# Minibinder design review: a bacterial PDZ domain-containing protein

The target was a bacterial PDZ domain-containing protein.

Target sequence: MGQPRRFTVSLGVIPDYGYSGTGMRIDGVSPGKLAEKLGLQAGDIILQLGEFKFVDVMSYMQALGKFNPGAKAKLRIKRGTEEKEYDIQF

Starting minibinder sequence: SEEVNEALYNPEEQRFIRRVRRQREIVLAELKEEFPNASPEERREIRETLERIAEYIIRKALKGGKINVTDEQIGDMLTLNFYESGLADKLQ

Co-folded model of the target and the binder:
Amino acid sequence: MGQPRRFTVSLGVIPDYGYSGTGMRIDGVSPGKLAEKLGLQAGDIILQLGEFKFVDVMSYMQALGKFNPGAKAKLRIKRGTEEKEYDIQF
Amino acid sequence: SEEVNEALYNPEEQRFIRRVRRQREIVLAELKEEFPNASPEERREIRETLERIAEYIIRKALKGGKINVTDEQIGDMLTLNFYESGLADKLQ
């Protein structure tokens, strides 16, 4: 394999490593990747990926490692007071 | 100038900064193995990207007081951000 096995898929988000609330806040998205195409933005808080309903940076990395290219998942986020859901495919 | 100035931080924070920079070099070596056919310019891009990511992690973690992490977790954070950046997609 030419790349680390834990990260064979990606959303294209920039985690906020200083955030201490529930979930994983992002500081932005990477150009041309899934998160940008979905319209995610800085300040969004990722709350769920697939069946993993609680996500912080460490649990996000563990959850991401459960998916292979082409896998479908539910993505749930919080933006301000609003929650948003997406059906995504890696 | 772009790097975090570790002299501005207490000894525990200085140790964290040095740990992130050390893990940056370990991850760089791993990525060189993952992309053995990368050109000299592509290898420079990998290093520059990891340098920016390491300093980003340092700034955010210090600002948030989130420095109680293991070396393995730091390496995972560096690797995650590298793949999330999209540079690996361009190396294919």
């Amino acid at each position: 394999m030419g790349q680390p096995r834990r990260f064979t898929v990606s959303l294209g988000v920039i985690p906020d490593y200083g955030y201490s609330g529930t979930g994983m806040r992002i500081d932005g998205v990477s150009p041309g990747k899934l998160a940008e195409k979905l319209g995610l933005q800085a300040g969004d808080i990722i709350l769920q990926l697939g069946e993993f309903k609680f996500v912080d940076v460490m649990s996000y990395m563990q959850a991401l490692g459960k998916f292979n290219p082409g896998a479908k998942a539910k993505l749930r986020i919080k933006r301000g007071t609003e929650e948003k859901e997406y059906d995504i495919q890696f | 100038s772009e790097e975090v100035n570790e002299a501005l931080y207490n000894p525990e924070e200085q140790r964290f900064i040095r740990r992130v920079r050390r893990q940056r070099e370990i991850v760089l070596a791993e990525l060189k193995e993952e992309f053995p056919n990368a050109s000299p310019e592509e290898r420079r891009e990998i290093r520059e990207t990891l340098e920016r990511i390491a300093e980003y992690i340092i700034r955010k973690a210090l600002k948030g007081g989130k420095i109680n992490v293991t070396d393995e977790q730091i390496g995972d954070m560096l690797t995650l951000n590298f793949y999330e950046s999209g540079l690996a997609d361009k190396l294919q």

All structures and binding outcomes described here were predicted by computer, not measured.

## 1. Leu80→Phe

Leu80→Phe, in binder helix 3, was predicted to bind better. Leucine lay against target Phe7, Tyr60 and Met61; phenylalanine kept these and also reached Pro15 and Leu64. The larger ring probably filled this hydrophobic pocket more completely, outweighing the loss of hydrogen bonds from the binder's Met77 backbone to target Tyr17 and from binder Glu84 to target Tyr60. This variant became the parent sequence.

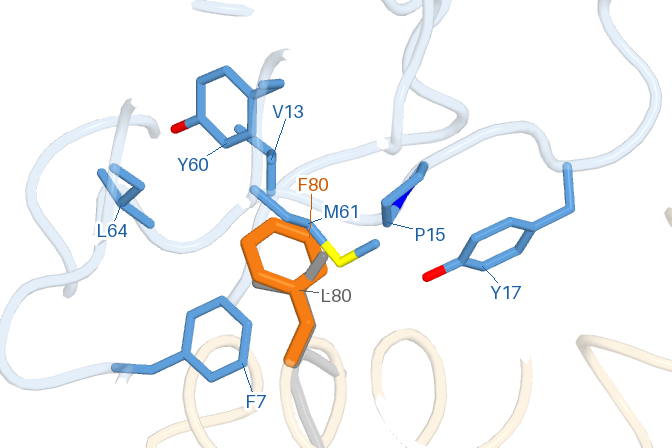
Leu80→Phe, with the old side chain in gray, the new one in orange and target residues, including Phe7, Pro15, Tyr60, Met61 and Leu64, in blue. These views use one predicted model apiece and draw its polar contacts as dashes; some don't hold up in repeat predictions, and the text doesn't count them.

## 2. Val20→Met

Val20→Met, in binder helix 1, left predicted binding about the same. Neither side chain made a lasting contact with the target, so methionine's extra length apparently had nothing to engage. The mutation was not kept.

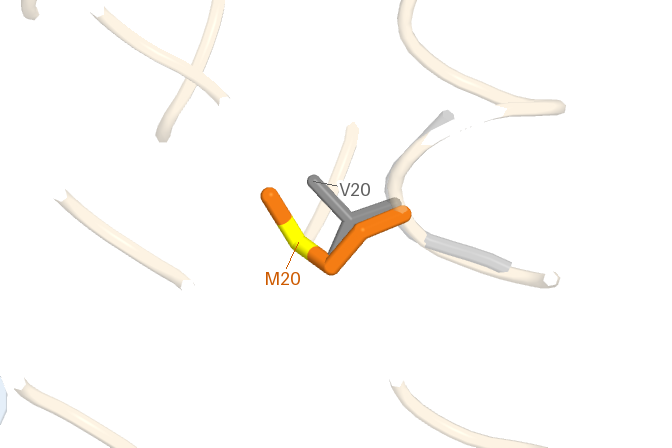
Val20→Met, with no target residue near enough to be drawn.

## 3. Phe80→Met

The predicted effect of Phe80→Met was negative. Methionine still met target Phe7, Tyr60, Met61 and Leu64, but not Pro15. Binder Tyr83 also lost target Phe7 and binder Glu84 stopped packing against target Val13, although new contacts formed elsewhere. A flexible chain seemed to fit the pocket less well than a broad ring, and Phe80 stayed.

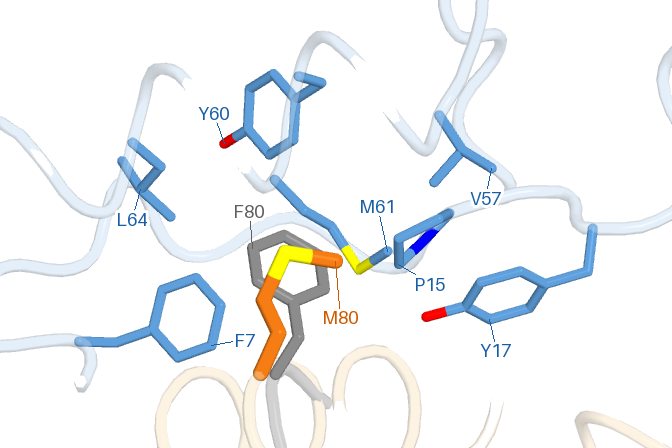
Phe80→Met among target Phe7, Pro15, Tyr60, Met61 and Leu64.

## 4. Glu84→Gln

Glu84→Gln, in binder helix 3, was expected to reduce affinity sharply. Glutamate nestled against target Ser10, Gly12 and Val13, hydrogen bonding to the Gly12 and Val13 backbone. Glutamine kept those bonds and added one to Ser10, but lost the close packing. Its neutral amide was probably a poor substitute for a charged carboxylate, which pairs well with backbone NH groups. Glu84 was retained.

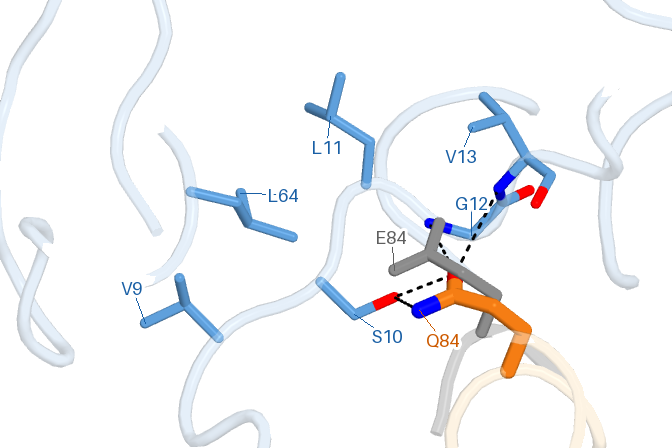
Glu84→Gln beside target Ser10, Leu11, Gly12 and Val13.

## 5. Thr79→Val

For Thr79→Val, in binder helix 3, the predicted effect was neutral. Valine preserved threonine's contact with target Phe7 and added one with Arg5, suggesting that the hydroxyl was dispensable and the added contact worth little. The parent sequence was unchanged.

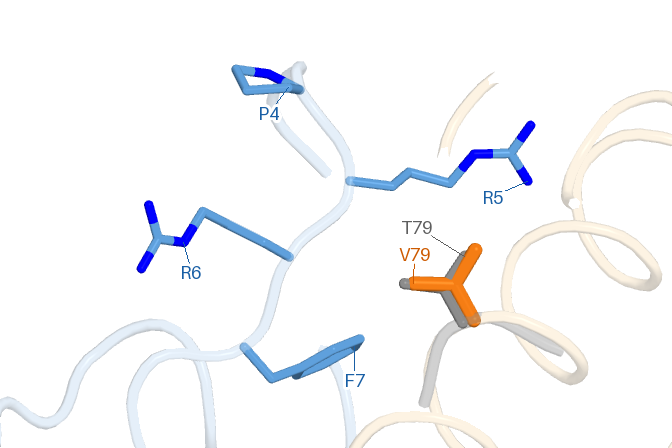
Thr79→Val near target Pro4, Arg5, Arg6 and Phe7.

## 6. Tyr56→Phe

Tyr56→Phe, in binder helix 2, was predicted to weaken binding. Tyrosine rested on target Ile14 and Tyr17 while hydrogen bonding to Asp27 and the Pro15 backbone. Phenylalanine kept the packing but, lacking the hydroxyl, lost those bonds, which was the likely cost. Binder Lys60 also lost its salt bridge to target Asp16. Tyr56 stayed.

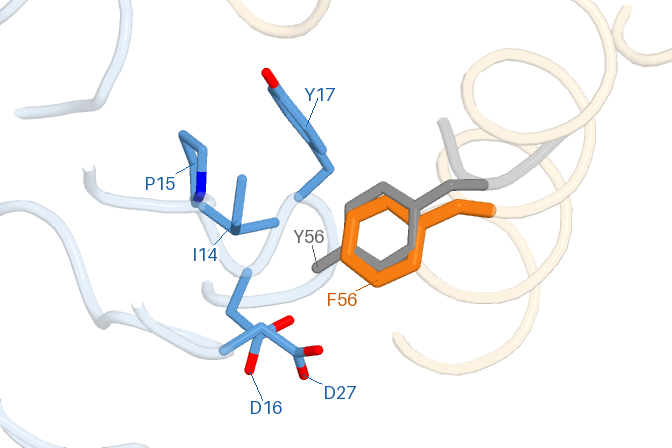
Tyr56→Phe with target Ile14, Pro15, Asp16, Tyr17 and Asp27.

## 7. Tyr56→Arg

The Tyr56→Arg variant was predicted to bind worse. Arginine formed a salt bridge with target Asp27 and still touched Ile14, but gave up the Tyr17 packing and the bond to the Pro15 backbone. Charge pairing apparently could not replace tyrosine's combination of ring and hydroxyl, and the variant was set aside.

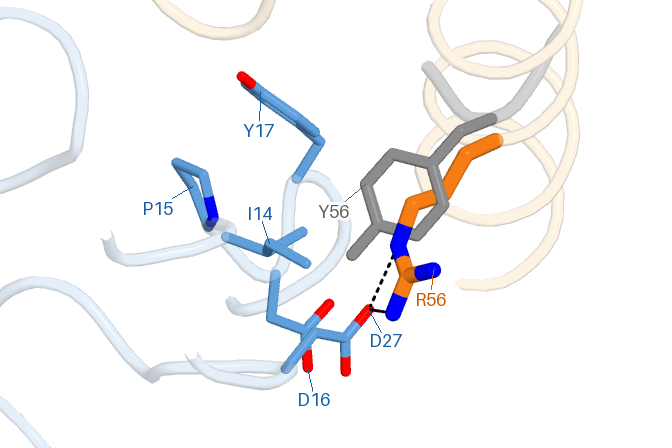
Tyr56→Arg with target Ile14, Pro15, Tyr17 and Asp27.

## 8. Asn81→His

Asn81→His, in binder helix 3, was expected to enhance affinity. Both residues packed against target Tyr17 and hydrogen bonded to it, so the direct contacts did not explain the gain, though the imidazole ring may have fitted that tyrosine more snugly. Elsewhere, binder Tyr83 reached target Arg5, while binder Glu84 lost its packing against target Val13. This variant, carrying Phe80 and His81, became the parent sequence.

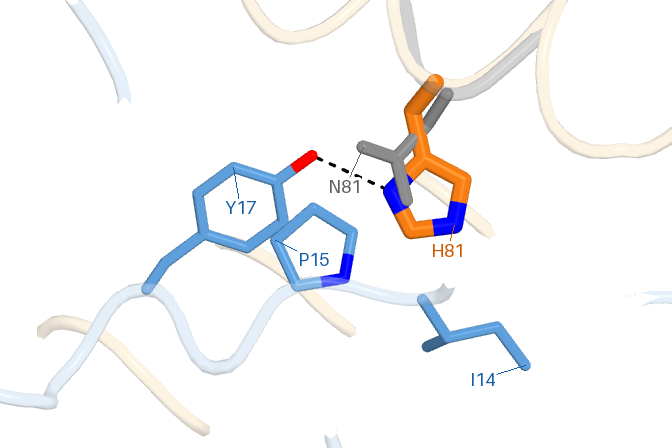
Asn81→His next to target Ile14, Pro15 and Tyr17.

## 9. Phe80→Leu

Phe80→Leu, which restored the starting residue, had a negative predicted effect. Leucine held target Phe7 and Tyr60 but not Pro15, Met61 or Leu64. Binder Thr79 and Tyr83 also lost target Phe7 and Arg5, respectively. The pocket again appeared to prefer the larger aromatic side chain, so Phe80 was kept.

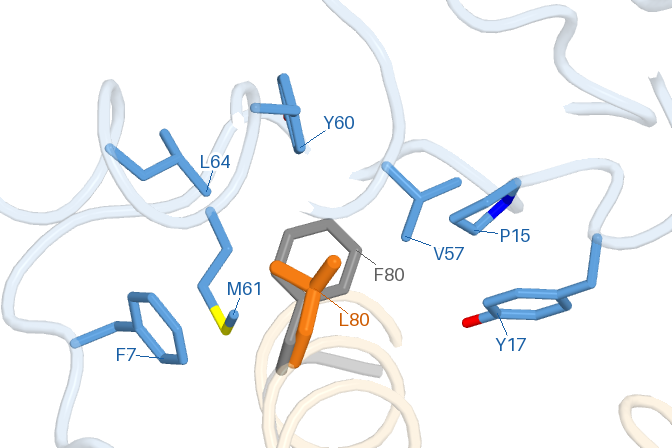
Phe80→Leu among target Phe7, Pro15, Tyr60, Met61 and Leu64.

## 10. Glu34→Asp

With Glu34→Asp, in binder helix 1, expected affinity was essentially unchanged. Glutamate lay against target Arg5, whereas the shorter aspartate only grazed Gly2 and Pro4. This contact near the start of the target chain seemed to contribute little. The mutation was not carried forward.

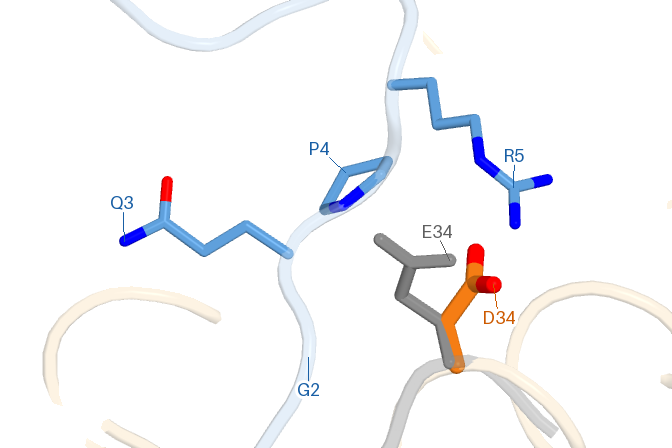
Glu34→Asp near target Gly2, Gln3, Pro4 and Arg5.

## 11. Glu84→Gln

Glu84→Gln, now made in the parent sequence containing His81, was predicted to bind far worse. This time glutamine engaged only target Ser10, losing the hydrogen bonds to the Leu11, Gly12 and Val13 backbone and the one from its own backbone to Ser30. Binder Glu34 also parted from target Arg5, and binder Asp76 from target Arg6 and Met61. Since glutamine fared badly with or without bonds to the target backbone, the missing charge was the likelier common cause. Glu84 stayed.

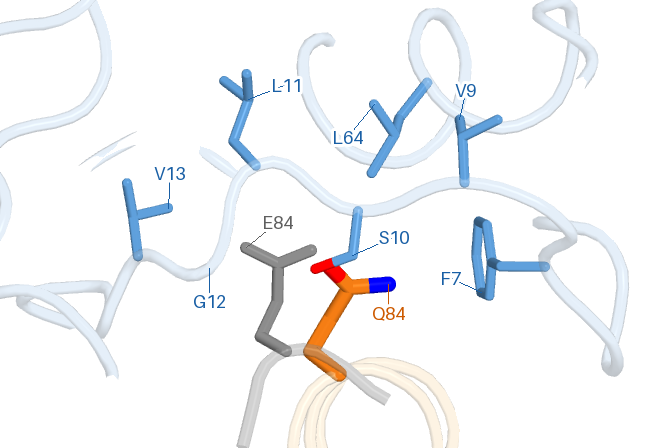
Glu84→Gln with target Phe7, Ser10, Leu11, Gly12 and Val13.

## 12. Glu84→Asn

The predicted effect of Glu84→Asn was strongly negative. Asparagine made only a hydrogen bond to target Ser10, and binder Glu34 and Asp76 lost the same contacts as in the previous variant. Neutral and shorter, it probably lacked both the charge and the reach to engage the target backbone. It was not adopted.

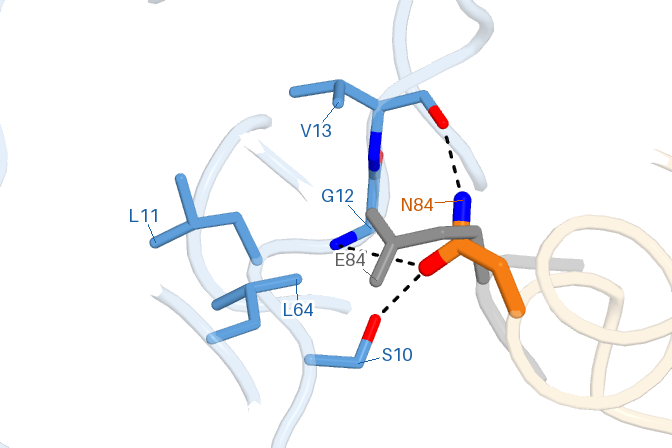
Glu84→Asn beside target Ser10, Leu11, Gly12 and Val13.

## 13. His81→Tyr

His81→Tyr was predicted to weaken binding greatly. Tyrosine exchanged histidine's interactions with target Tyr17 for packing against Pro15 and a hydrogen bond to its backbone. Target Tyr17 in turn lost binder Tyr56 and Ile57 and met binder Ala61 and Lys66 instead. The bulkier ring may have crowded Tyr17 out of its seat between the binder's helices. His81 was retained.

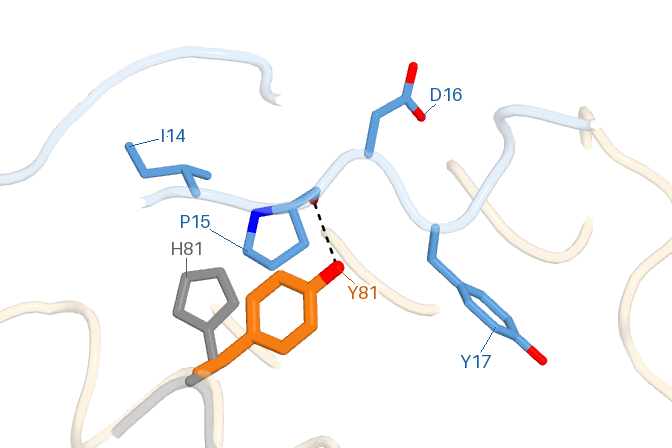
His81→Tyr next to target Ile14, Pro15, Asp16 and Tyr17.

## 14. Glu84→Ile

Glu84→Ile was expected to reduce affinity by a large margin. Isoleucine only brushed target Val13, Ile14, Pro15 and Ser30, and binder Lys60, Asp76 and Thr79 each lost packing. A branched hydrocarbon side chain cannot accept hydrogen bonds, which presumably left the target's backbone NH groups without a partner. The parent sequence stood.

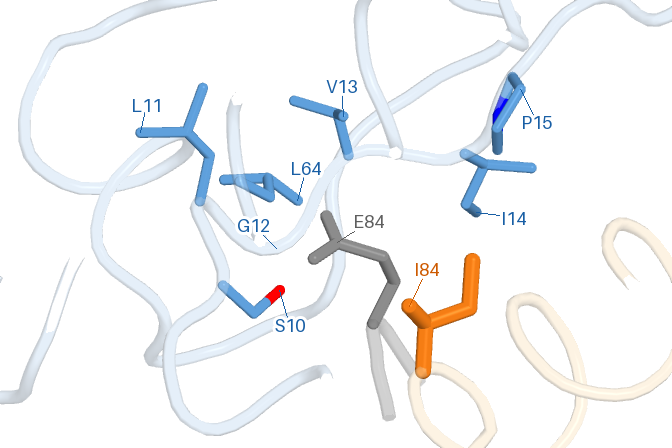
Glu84→Ile alongside target residues Ser10 through Pro15.

## 15. Lys60→Thr

Lys60→Thr, in binder helix 2, was predicted to bind about as well as the parent sequence. Lysine formed salt bridges with target Asp16 and Asp27 and leaned on Tyr17, while threonine made only glancing contact. The bridges apparently added little, perhaps because water competes for such charges. The mutation was not kept.

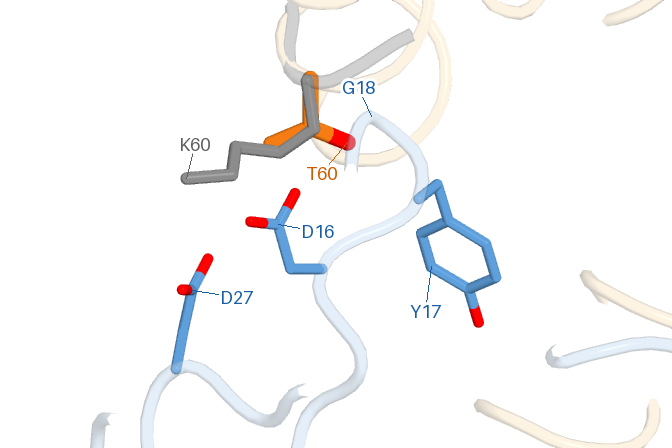
Lys60→Thr near target Asp16, Tyr17, Gly18 and Asp27.

## 16. Tyr56→Trp

For Tyr56→Trp, the predicted effect was large and negative. The variant could not be placed reliably on the target, so no new contacts could be read. The indole may have been too big for tyrosine's place against target Ile14 and Tyr17, and it lacked the hydroxyl that bonded to Pro15 and Asp27. Tyr56 was kept.

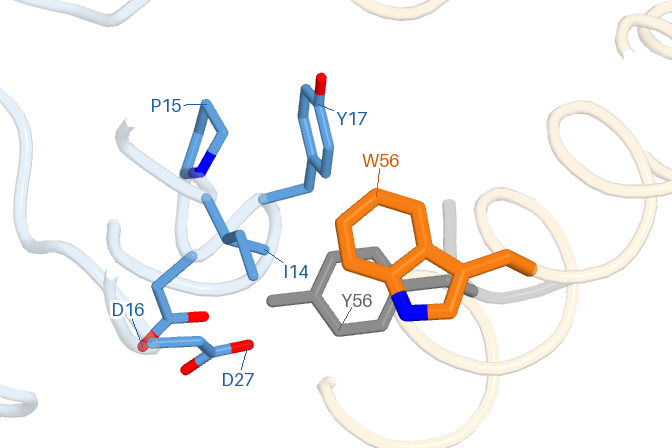
Tyr56→Trp with target Ile14, Pro15, Tyr17 and Asp27.

## The final design

The best design was variant 8, carrying Leu80→Phe/Asn81→His. It was predicted to bind far better than the starting minibinder, and its interface was modelled with confidence.

Final sequence: SEEVNEALYNPEEQRFIRRVRRQREIVLAELKEEFPNASPEERREIRETLERIAEYIIRKALKGGKINVTDEQIGDMLTFHFYESGLADKLQ

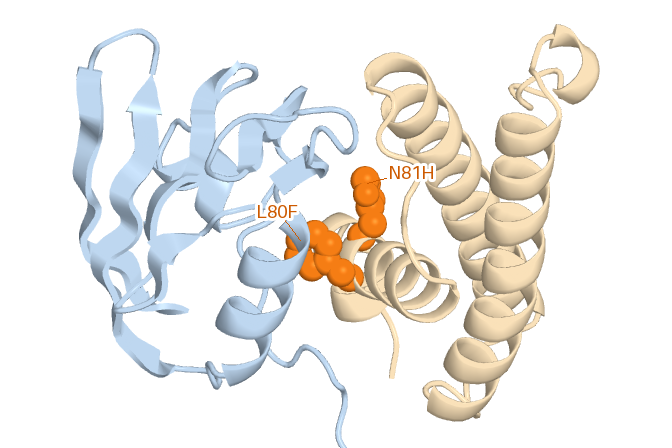
The whole final complex, with the target in pale blue, the binder in pale orange and the Leu80→Phe/Asn81→His side chains as orange spheres.

## What this target wants from a binder

The predictions favored an interface carried by binder positions 80, 81 and 84 in helix 3 and position 56 in helix 2. At 84 they favored glutamate, with its carboxylate against the backbone of target Leu11, Gly12 and Val13. At 80 they preferred phenylalanine, in the pocket formed by target Phe7, Pro15, Tyr60, Met61 and Leu64. Around target Tyr17 they favored a compact hydrogen-bonding histidine at 81 and a tyrosine at 56, whose hydroxyl reached target Pro15 and Asp27.

The predictions argued most strongly against uncharged residues at 84 and larger rings at 56 or 81, and also against phenylalanine or arginine at 56 and leucine or methionine at 80. The single substitutions tried at binder positions 20, 34, 60 and 79 made little predicted difference, even where salt bridges were lost.